# Fitting a minibinder to a methylase-associated X1 domain

How can a small helical protein cover a surface that mixes oily side chains with charges and exposed backbone? It must shield the oily parts from water without stranding polar groups. That is the problem this site on a Bacteroidales methylase-associated X1 domain-containing protein poses for a 64-residue minibinder.

Target sequence: MGNSIVSHTDVSMWPFVFSITEPIPMTFALYIYDNKNPAGGRPNLEYKFNIYVPGQKRGQYSSFDYTEGFPLMVSYSEDYDVYIIYDAEKHTNFKWCANIQSRLEFILDACGGNIATFVKKNNEVLIGITGRHLLEGIIKRLNT

Starting binder: VRLTALNRKDGKPITEAQVNEAEEEARRSGSEEAIEKADDMRGVYYGQASEDLALIALVLLSQQ

Here is the predicted structure of the unmutated complex.
Amino acid sequence: MGNSIVSHTDVSMWPFVFSITEPIPMTFALYIYDNKNPAGGRPNLEYKFNIYVPGQKRGQYSSFDYTEGFPLMVSYSEDYDVYIIYDAEKHTNFKWCANIQSRLEFILDACGGNIATFVKKNNEVLIGITGRHLLEGIIKRLNT
Amino acid sequence: VRLTALNRKDGKPITEAQVNEAEEEARRSGSEEAIEKADDMRGVYYGQASEDLALIALVLLSQQ
């Protein structure tokens, strides 16, 4: 317990860069976003967030930075304590604040304590987990 | 990686209400300066949330 992380950058440095040694030595760059249910008084089947990277401006297209660590594109749904790990390699040249969506059904599947997976139409595999399984989810991303 | 620090006013976190007000002013005026200000504020607001989430994720990972 607690042996997986051997280094990390200051919390003021975004994206957050951290390294692990188990199960393999590897360095990641964490891009994490707040995944919200859209406002309304009725059940909504979708959650969403707006993607961006440090320094990106309106009208600017950008990509993740692979030079500092393997990018982890992650959203957090506070309502359910669920993290979704996206496939960063499927998200390139994105507009500032482009919408990224996920289904409530998938979030609920992950909420049950299992590592959940879902394959989007573009063959992107989403991995959903609760916070206590976050490292396990990251390792599954690597094997996916 | 310093989005939040570069755009903070007076060192205090930007609230969504402040961003909404700036965006409304941009719509009312149509001014390119007001539009750029509102966009910058929205970016800082989003970056604040990402920093908070990253810190929580670090704590969780350090326990696993």

All structures and binding changes here come from a model's assessment of each variant's interface, not from measurement. Each round alters the incumbent, the best design so far. Substituted residues belong to the binder, and the partners they touch belong to the target.

## Round 1: Leu53Ala/Leu61Phe

Q: On the binder's second helix, Leu53 meets target Ile32, Tyr33, Asp34 and Tyr76, while Leu61 nestles among Ile5, Phe18, Leu134, Leu135 and Ile138. What consequence does Leu53Ala/Leu61Phe have for binding?

A: Predicted binding becomes much weaker, and the starting design stays. The model cannot place the variant reliably. Alanine may leave a gap, or phenylalanine may crowd its pocket.

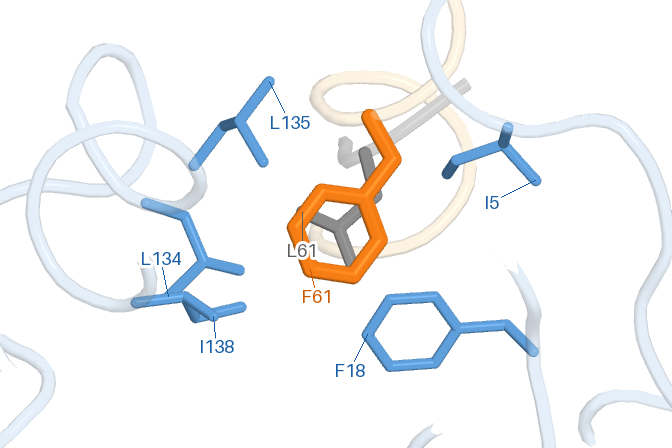
Leu61Phe near Phe18, Leu134 and Leu135, with the old side chain gray, the new one orange and target residues blue. These views use one predicted model apiece and draw its polar contacts as dashes; the text goes by what most predictions agree on, which may be fewer bonds.

## Round 2: Arg2Gln/Leu58Met

Q: Loop residue Arg2 hydrogen-bonds to the target's Ser12 backbone and touches Met13; helical Leu58 rests against His8 and Phe16. What happens to binding with Arg2Gln/Leu58Met?

A: It is predicted to stay about level, so the incumbent remains. The binder shifts and Gln2 finds no lasting partner. Met58 keeps leucine's contacts and adds Ile5, suggesting that a flexible hydrophobic chain also fits.

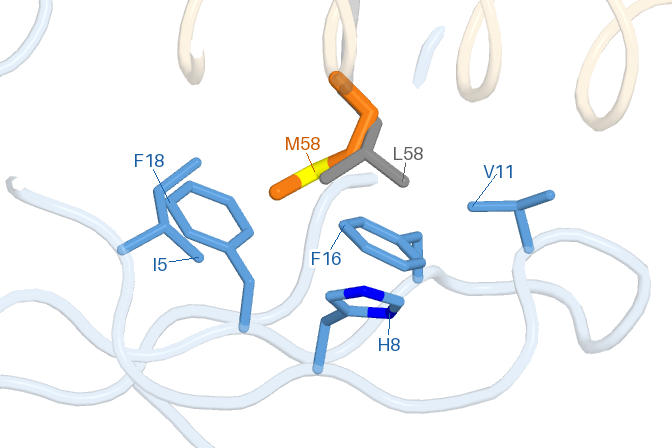
Leu58Met with target Ile5, His8 and Phe16.

## Round 3: Glu51Arg/Ile56Val

Q: In the second helix, Glu51 grazes target Val11 and Ser12, and Ile56 grazes Tyr83. Would you expect Glu51Arg/Ile56Val to destabilise the complex?

A: No, the model finds it stabilised, and both substitutions carry forward. Arg51 lies against Val11 and Phe16, binder Leu58 reaches Phe18, and Val56 stays peripheral. Arginine's longer hydrocarbon stem may suit this oily patch, though its effect is not isolated.

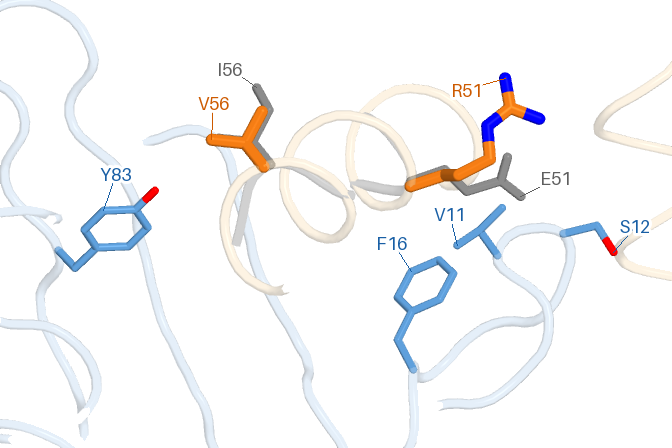
Glu51Arg/Ile56Val with target Val11, Ser12, Phe16 and Tyr83.

## Round 4: Tyr46Trp/Leu60Ile/Leu61Phe

Q: Along the same helix, Tyr46 contacts target Tyr52, Trp96 and Cys97, Leu60 meets Tyr83 and Gly131, and Leu61 occupies its pocket. Is Tyr46Trp/Leu60Ile/Leu61Phe worth making?

A: Probably not; binding is predicted to fall sharply, and the variant is dropped. No dependable arrangement emerges. Phe61 recurs from round 1 and is suspect, but tryptophan's bulk or isoleucine's branching could contribute.

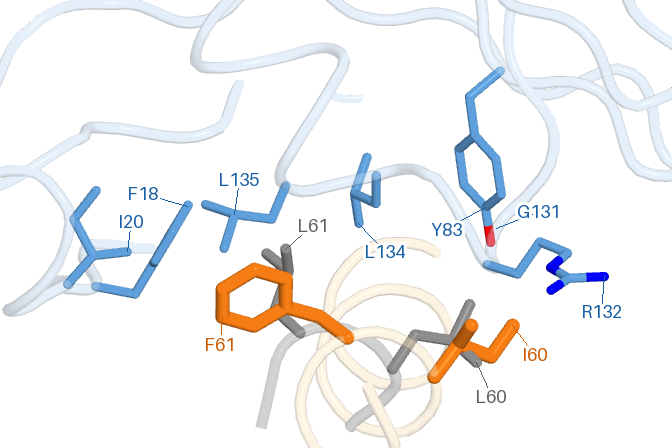
Leu61Phe and Leu60Ile with target Phe18, Tyr83, Gly131 and Leu134.

## Round 5: Gly43Ile/Tyr46Asn/Arg51Gln

Q: Helical Gly43 has no regular partner, Tyr46 adjoins target Tyr52, Trp96 and Cys97, and Arg51 covers Val11 and Phe16. True or false: Gly43Ile/Tyr46Asn/Arg51Gln boosts affinity.

A: True, predicted affinity rises, making this the incumbent. Ile43 reaches Trp96, Asn46 keeps the backbone hydrogen bond with Tyr52, and Gln51 moves to Ser12. Binder Glu16 gains a salt bridge to target Lys36. Replacing glycine plausibly steadies the helix and buries more surface, but credit cannot be divided.

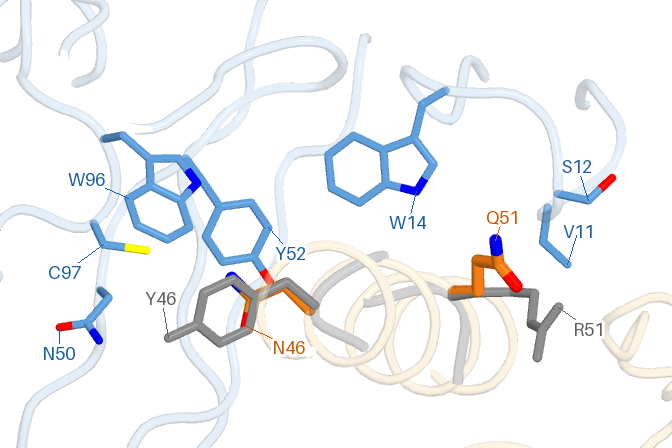
Tyr46Asn and Arg51Gln with target Ser12, Tyr52 and Trp96.

## Round 6: Leu53Gln/Leu60Ala/Gln63Met

Q: Leu53 spans target Ile32, Tyr33, Asp34 and Tyr76, Leu60 meets Tyr83 and Gly131, and nearby Gln63 lacks a partner. Is binding diminished by Leu53Gln/Leu60Ala/Gln63Met?

A: No, it is essentially undiminished in the model; the incumbent stays. Gln53 retains Ile32 and Asp34, Ala60 retains Gly131, and Met63 brushes Gly2. New hydrogen bonds from the binder's opening loop to Ser12 may offset the lost packing.

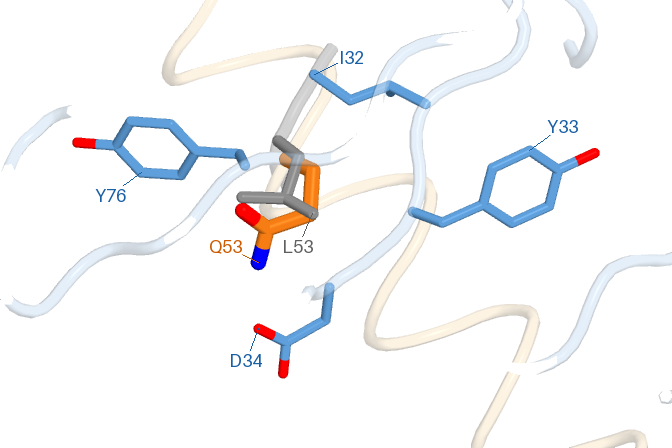
Leu53Gln with target Ile32, Tyr33, Asp34 and Tyr76.

## Round 7: Gln51Arg/Leu61Val/Ser62Gly

Q: Gln51 touches target Ser12, Leu61 contacts Phe18, Leu134, Leu135 and Ile138, and Ser62 skims Ser4. What does Gln51Arg/Leu61Val/Ser62Gly do to binding?

A: Computed binding weakens greatly, so nothing is kept. Arg51 and Gly62 have no lasting partners, and Val61 loses Phe18 and Ile138. Since Arg51 appeared in an earlier gain, an underfilled pocket or a glycine-loosened helix seems likelier to blame.

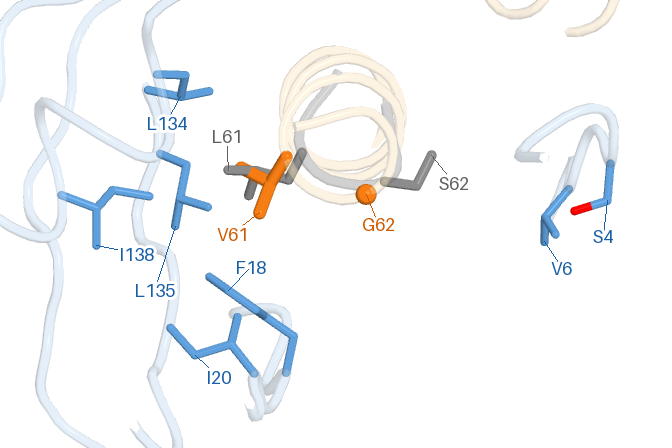
Leu61Val and Ser62Gly with target Ser4, Phe18, Leu134 and Ile138.

## Round 8: Ile35Arg/Asp39Asn

Q: Early in the second helix, Ile35 brushes target Arg58, while Asp39 forms a salt bridge with it and touches Trp96. How does binding respond to Ile35Arg/Asp39Asn?

A: It is predicted to drop steeply, and the incumbent stands. The binder shifts, neutral Asn39 loses the bridge, and Arg35 sits near Arg58. Exchanging attraction for repulsion probably explains the fall.

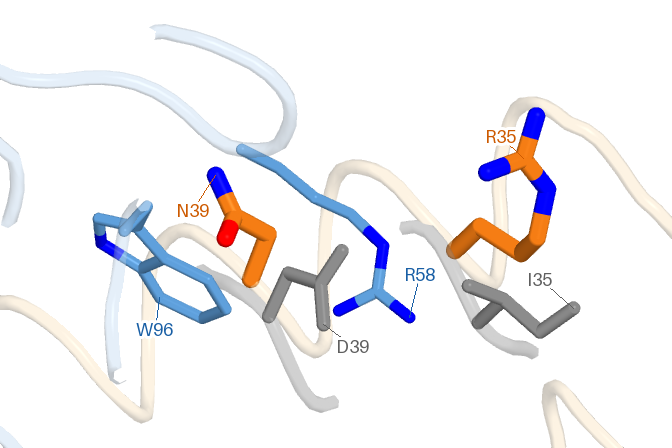
Ile35Arg/Asp39Asn with target Arg58 and Trp96.

## Round 9: Asp39Glu/Leu58His

Q: Asp39 contacts target Arg58 and Trp96; Leu58 rests on His8 and Phe16. Would you expect Asp39Glu/Leu58His to destabilise the complex?

A: Yes, severely in the model, so it is discarded. Glu39 keeps the salt bridge but not the packing, His58 adds Val11, and the binder moves, pulling its Arg42 off Trp96. Glutamate may be too long, or histidine too polar for a position that tolerates methionine.

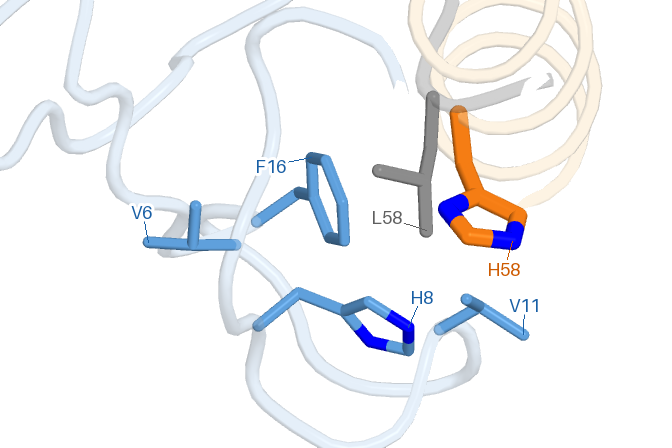
Leu58His with target His8, Val11 and Phe16.

## Round 10: Glu16Asp/Ile43Met

Q: Glu16, on the first helix, pairs with target Lys36, and Ile43 leans on Trp96. Is Glu16Asp/Ile43Met worthwhile?

A: Probably not; predicted binding falls, and the incumbent remains. Met43 keeps Trp96 and adds Tyr52, but Asp16 loses the salt bridge, perhaps through shorter reach. Methionine's flexibility could also carry a cost.

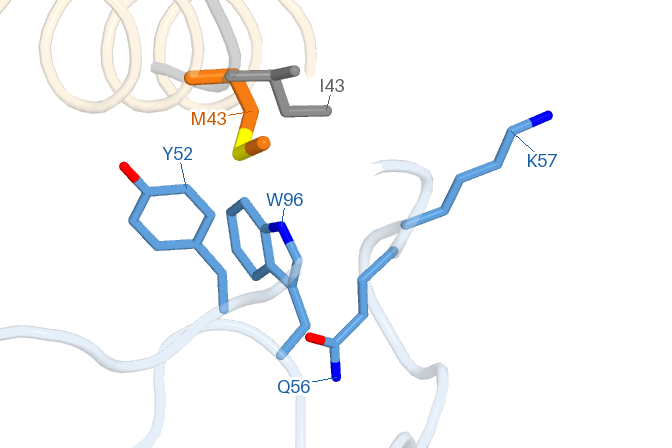
Ile43Met with target Tyr52, Lys57 and Trp96.

## Round 11: Tyr45Leu/Leu61Ala

Q: Helical Tyr45 grazes target Lys36, and Leu61 sits among Phe18, Leu134, Leu135 and Ile138. True or false: Tyr45Leu/Leu61Ala raises affinity.

A: False; predicted affinity plunges, and neither substitution is kept. The model settles on no trustworthy complex. With Tyr45 so peripheral, a cavity left by alanine is the likelier cause.

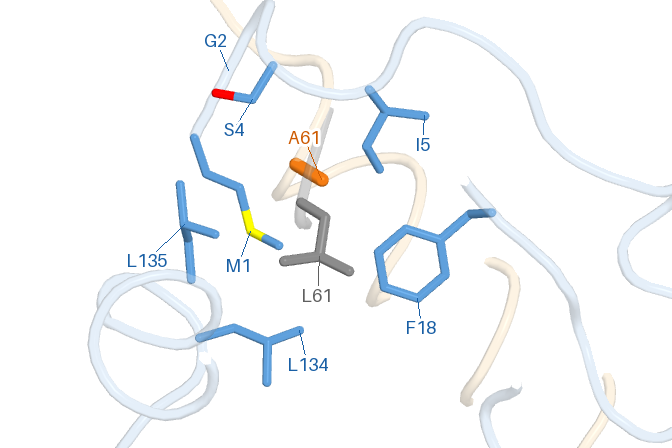
Leu61Ala with target Ile5, Phe18, Leu134 and Leu135.

## Round 12: Ala49Val/Ser62Gln

Q: Midway along the second helix, Ala49 lacks a partner; near its end, Ser62 skims target Ser4. Does Ala49Val/Ser62Gln diminish binding?

A: No, modelled binding is enhanced, and this becomes the incumbent. Val49 brushes Asp34, while Gln62 lies against Ile5 and hydrogen-bonds to His8. Binder Gln51 now bonds to the Val11 backbone, although Glu16 loses its salt bridge. Glutamine's reach at 62 plausibly helps, but is not tested alone.

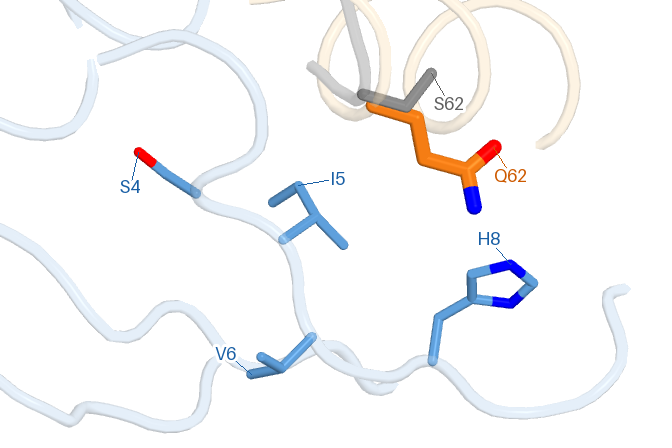
Ser62Gln with target Ser4, Ile5 and His8.

## Round 13: Ile43Tyr/Ala54Tyr/Gln62Tyr

Q: Ile43 touches target Lys57 and Trp96, mid-helix Ala54 faces Phe16, and Gln62 engages Ile5 and His8. What consequence does Ile43Tyr/Ala54Tyr/Gln62Tyr have?

A: Predicted binding becomes far weaker, so the incumbent stays. Tyr43 switches to Trp14 and Tyr52, Tyr54 wedges among Val11, Trp14, Phe16, Leu30 and Ile32, and Tyr62 keeps glutamine's partners. Binder Asn46 and Ser50 lose their hydrogen bonds to Tyr52, suggesting that the bulky rings disturb the helix's seating.

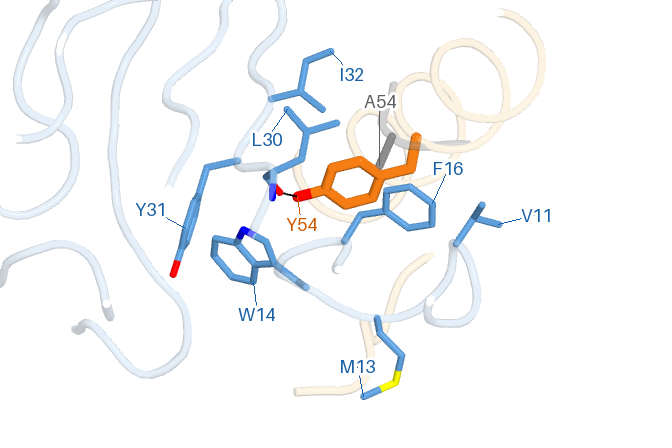
Ala54Tyr with target Trp14, Phe16, Leu30 and Ile32.

## Round 14: Arg42Trp/Asn46His/Ser50Lys

Q: On successive helical turns, Arg42 rests on target Trp96, Asn46 bonds with Tyr52, and Ser50 bonds with Tyr52 and the Ile32 backbone. What happens to binding with Arg42Trp/Asn46His/Ser50Lys?

A: It is predicted to go down, and the variant is set aside. Trp42 adds Tyr52 and Cys97 while binder Ile43 loses its contacts. Lys50 keeps the Ile32 bond, but neither it nor His46 bonds with Tyr52. The extra bulk apparently cannot repay these losses.

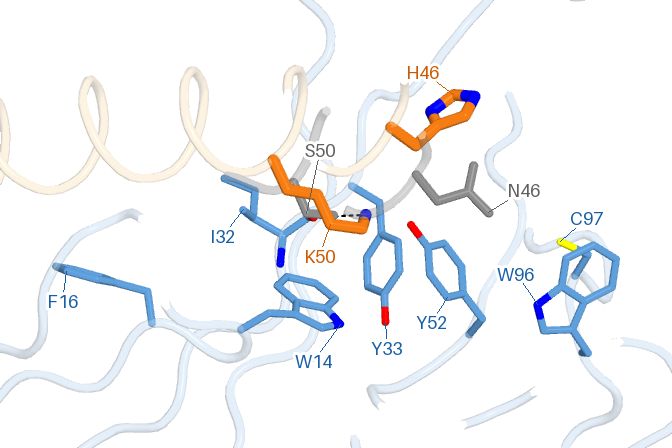
Ser50Lys and Asn46His with target Trp14, Ile32 and Tyr52.

## Round 15: Ala5Gln/Gly47Asn

Q: Neither Ala5, in the opening loop, nor helical Gly47 holds a steady target contact. Would you expect Ala5Gln/Gly47Asn to destabilise the complex?

A: No, computed stability stays about the same, as does the incumbent. Neither replacement finds a partner, which probably explains the indifference.

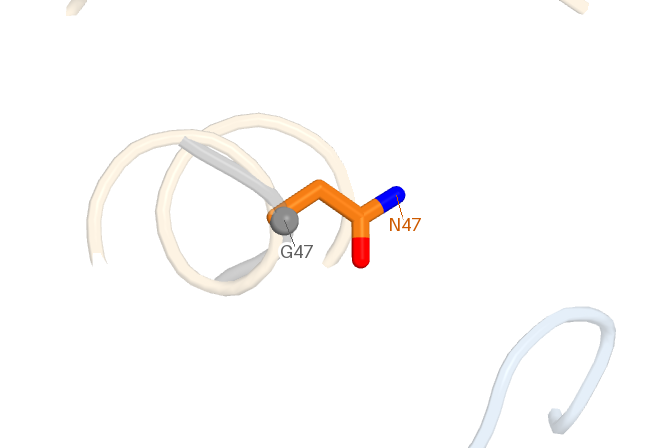
Gly47Asn, with no target residue close enough to draw.

## Round 16: Glu33Ala/Gly47Asn

Q: Glu33, early in the second helix, also lacks a target partner, like Gly47. Is Glu33Ala/Gly47Asn worth making?

A: Not for binding; little change is expected, and the incumbent holds. Ala33 stays clear and Asn47 only brushes Trp14. Binder Gln51 loses its hold on Val11, so that contact appears dispensable.

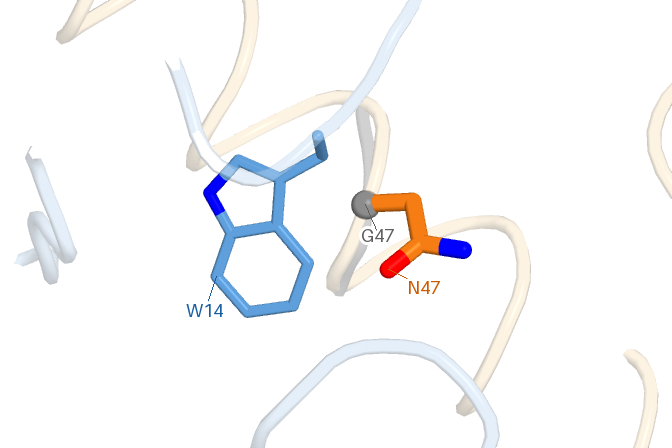
Gly47Asn beside target Trp14.

## Round 17: Gln51Met/Leu61Tyr

Q: Gln51 bonds to the target's Val11 backbone and touches Phe16; Leu61 lies among Ile5, Phe18, Leu134, Leu135 and Ile138. True or false: Gln51Met/Leu61Tyr boosts affinity.

A: False; predicted affinity drops heavily, and the incumbent stays. No reliable placement is found. Methionine forgoes a hydrogen bond, but forcing a large, hydroxyl-bearing ring into an oily pocket seems the greater problem.

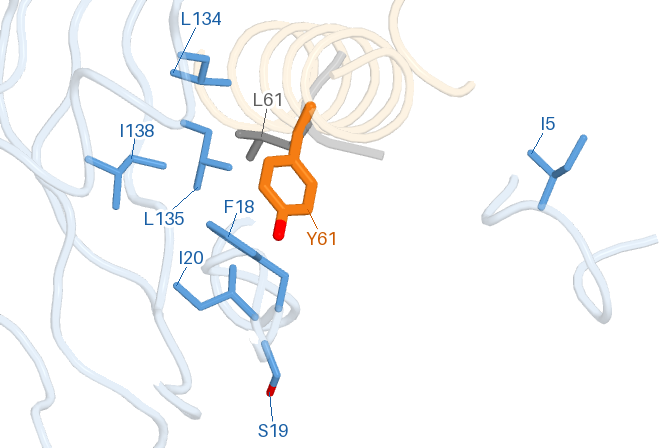
Leu61Tyr with target Ile5, Phe18, Leu134, Leu135 and Ile138.

## The resulting design

The best design comes from round 12 and carries Gly43Ile/Tyr46Asn/Ala49Val/Glu51Gln/Ile56Val/Ser62Gln. Its interface is confidently modelled, and its predicted binding far exceeds the starting design's.

Final binder: VRLTALNRKDGKPITEAQVNEAEEEARRSGSEEAIEKADDMRIVYNGQVSQDLALVALVLLQQQ

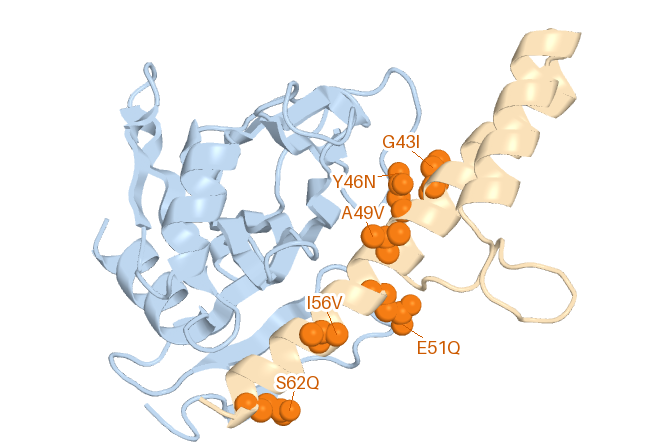
The final complex, with the target pale blue, the binder pale orange and side chains that differ from the start as orange spheres.

## What this target wants

The predictions favor a long helix with leucine at binder position 61, filling the target's pocket of Ile5, Phe18, Leu134, Leu135 and Ile138. Every variant with a larger or smaller residue there fares far worse, although each carries other substitutions too. Nearby, they favor leucine or methionine at 58 and glutamine at 62, while binder Gln64 hydrogen-bonds to the target's backbone.

Further back, they favor aspartate at 39 opposite target Arg58, Arg42 and Ile43 against target Trp96, and compact polar residues at 46 and 50 that preserve hydrogen bonds with target Tyr52. Position 54 seems best kept small, while 51 accepts glutamine or arginine. Leu53 and Leu60 add packing but appear more forgiving, and positions 5, 33 and 47 seem to matter little.

The predictions argue against resizing Leu61, bringing positive charge near target Arg58, and crowding the helix face with large rings that add contacts at the expense of hydrogen bonds.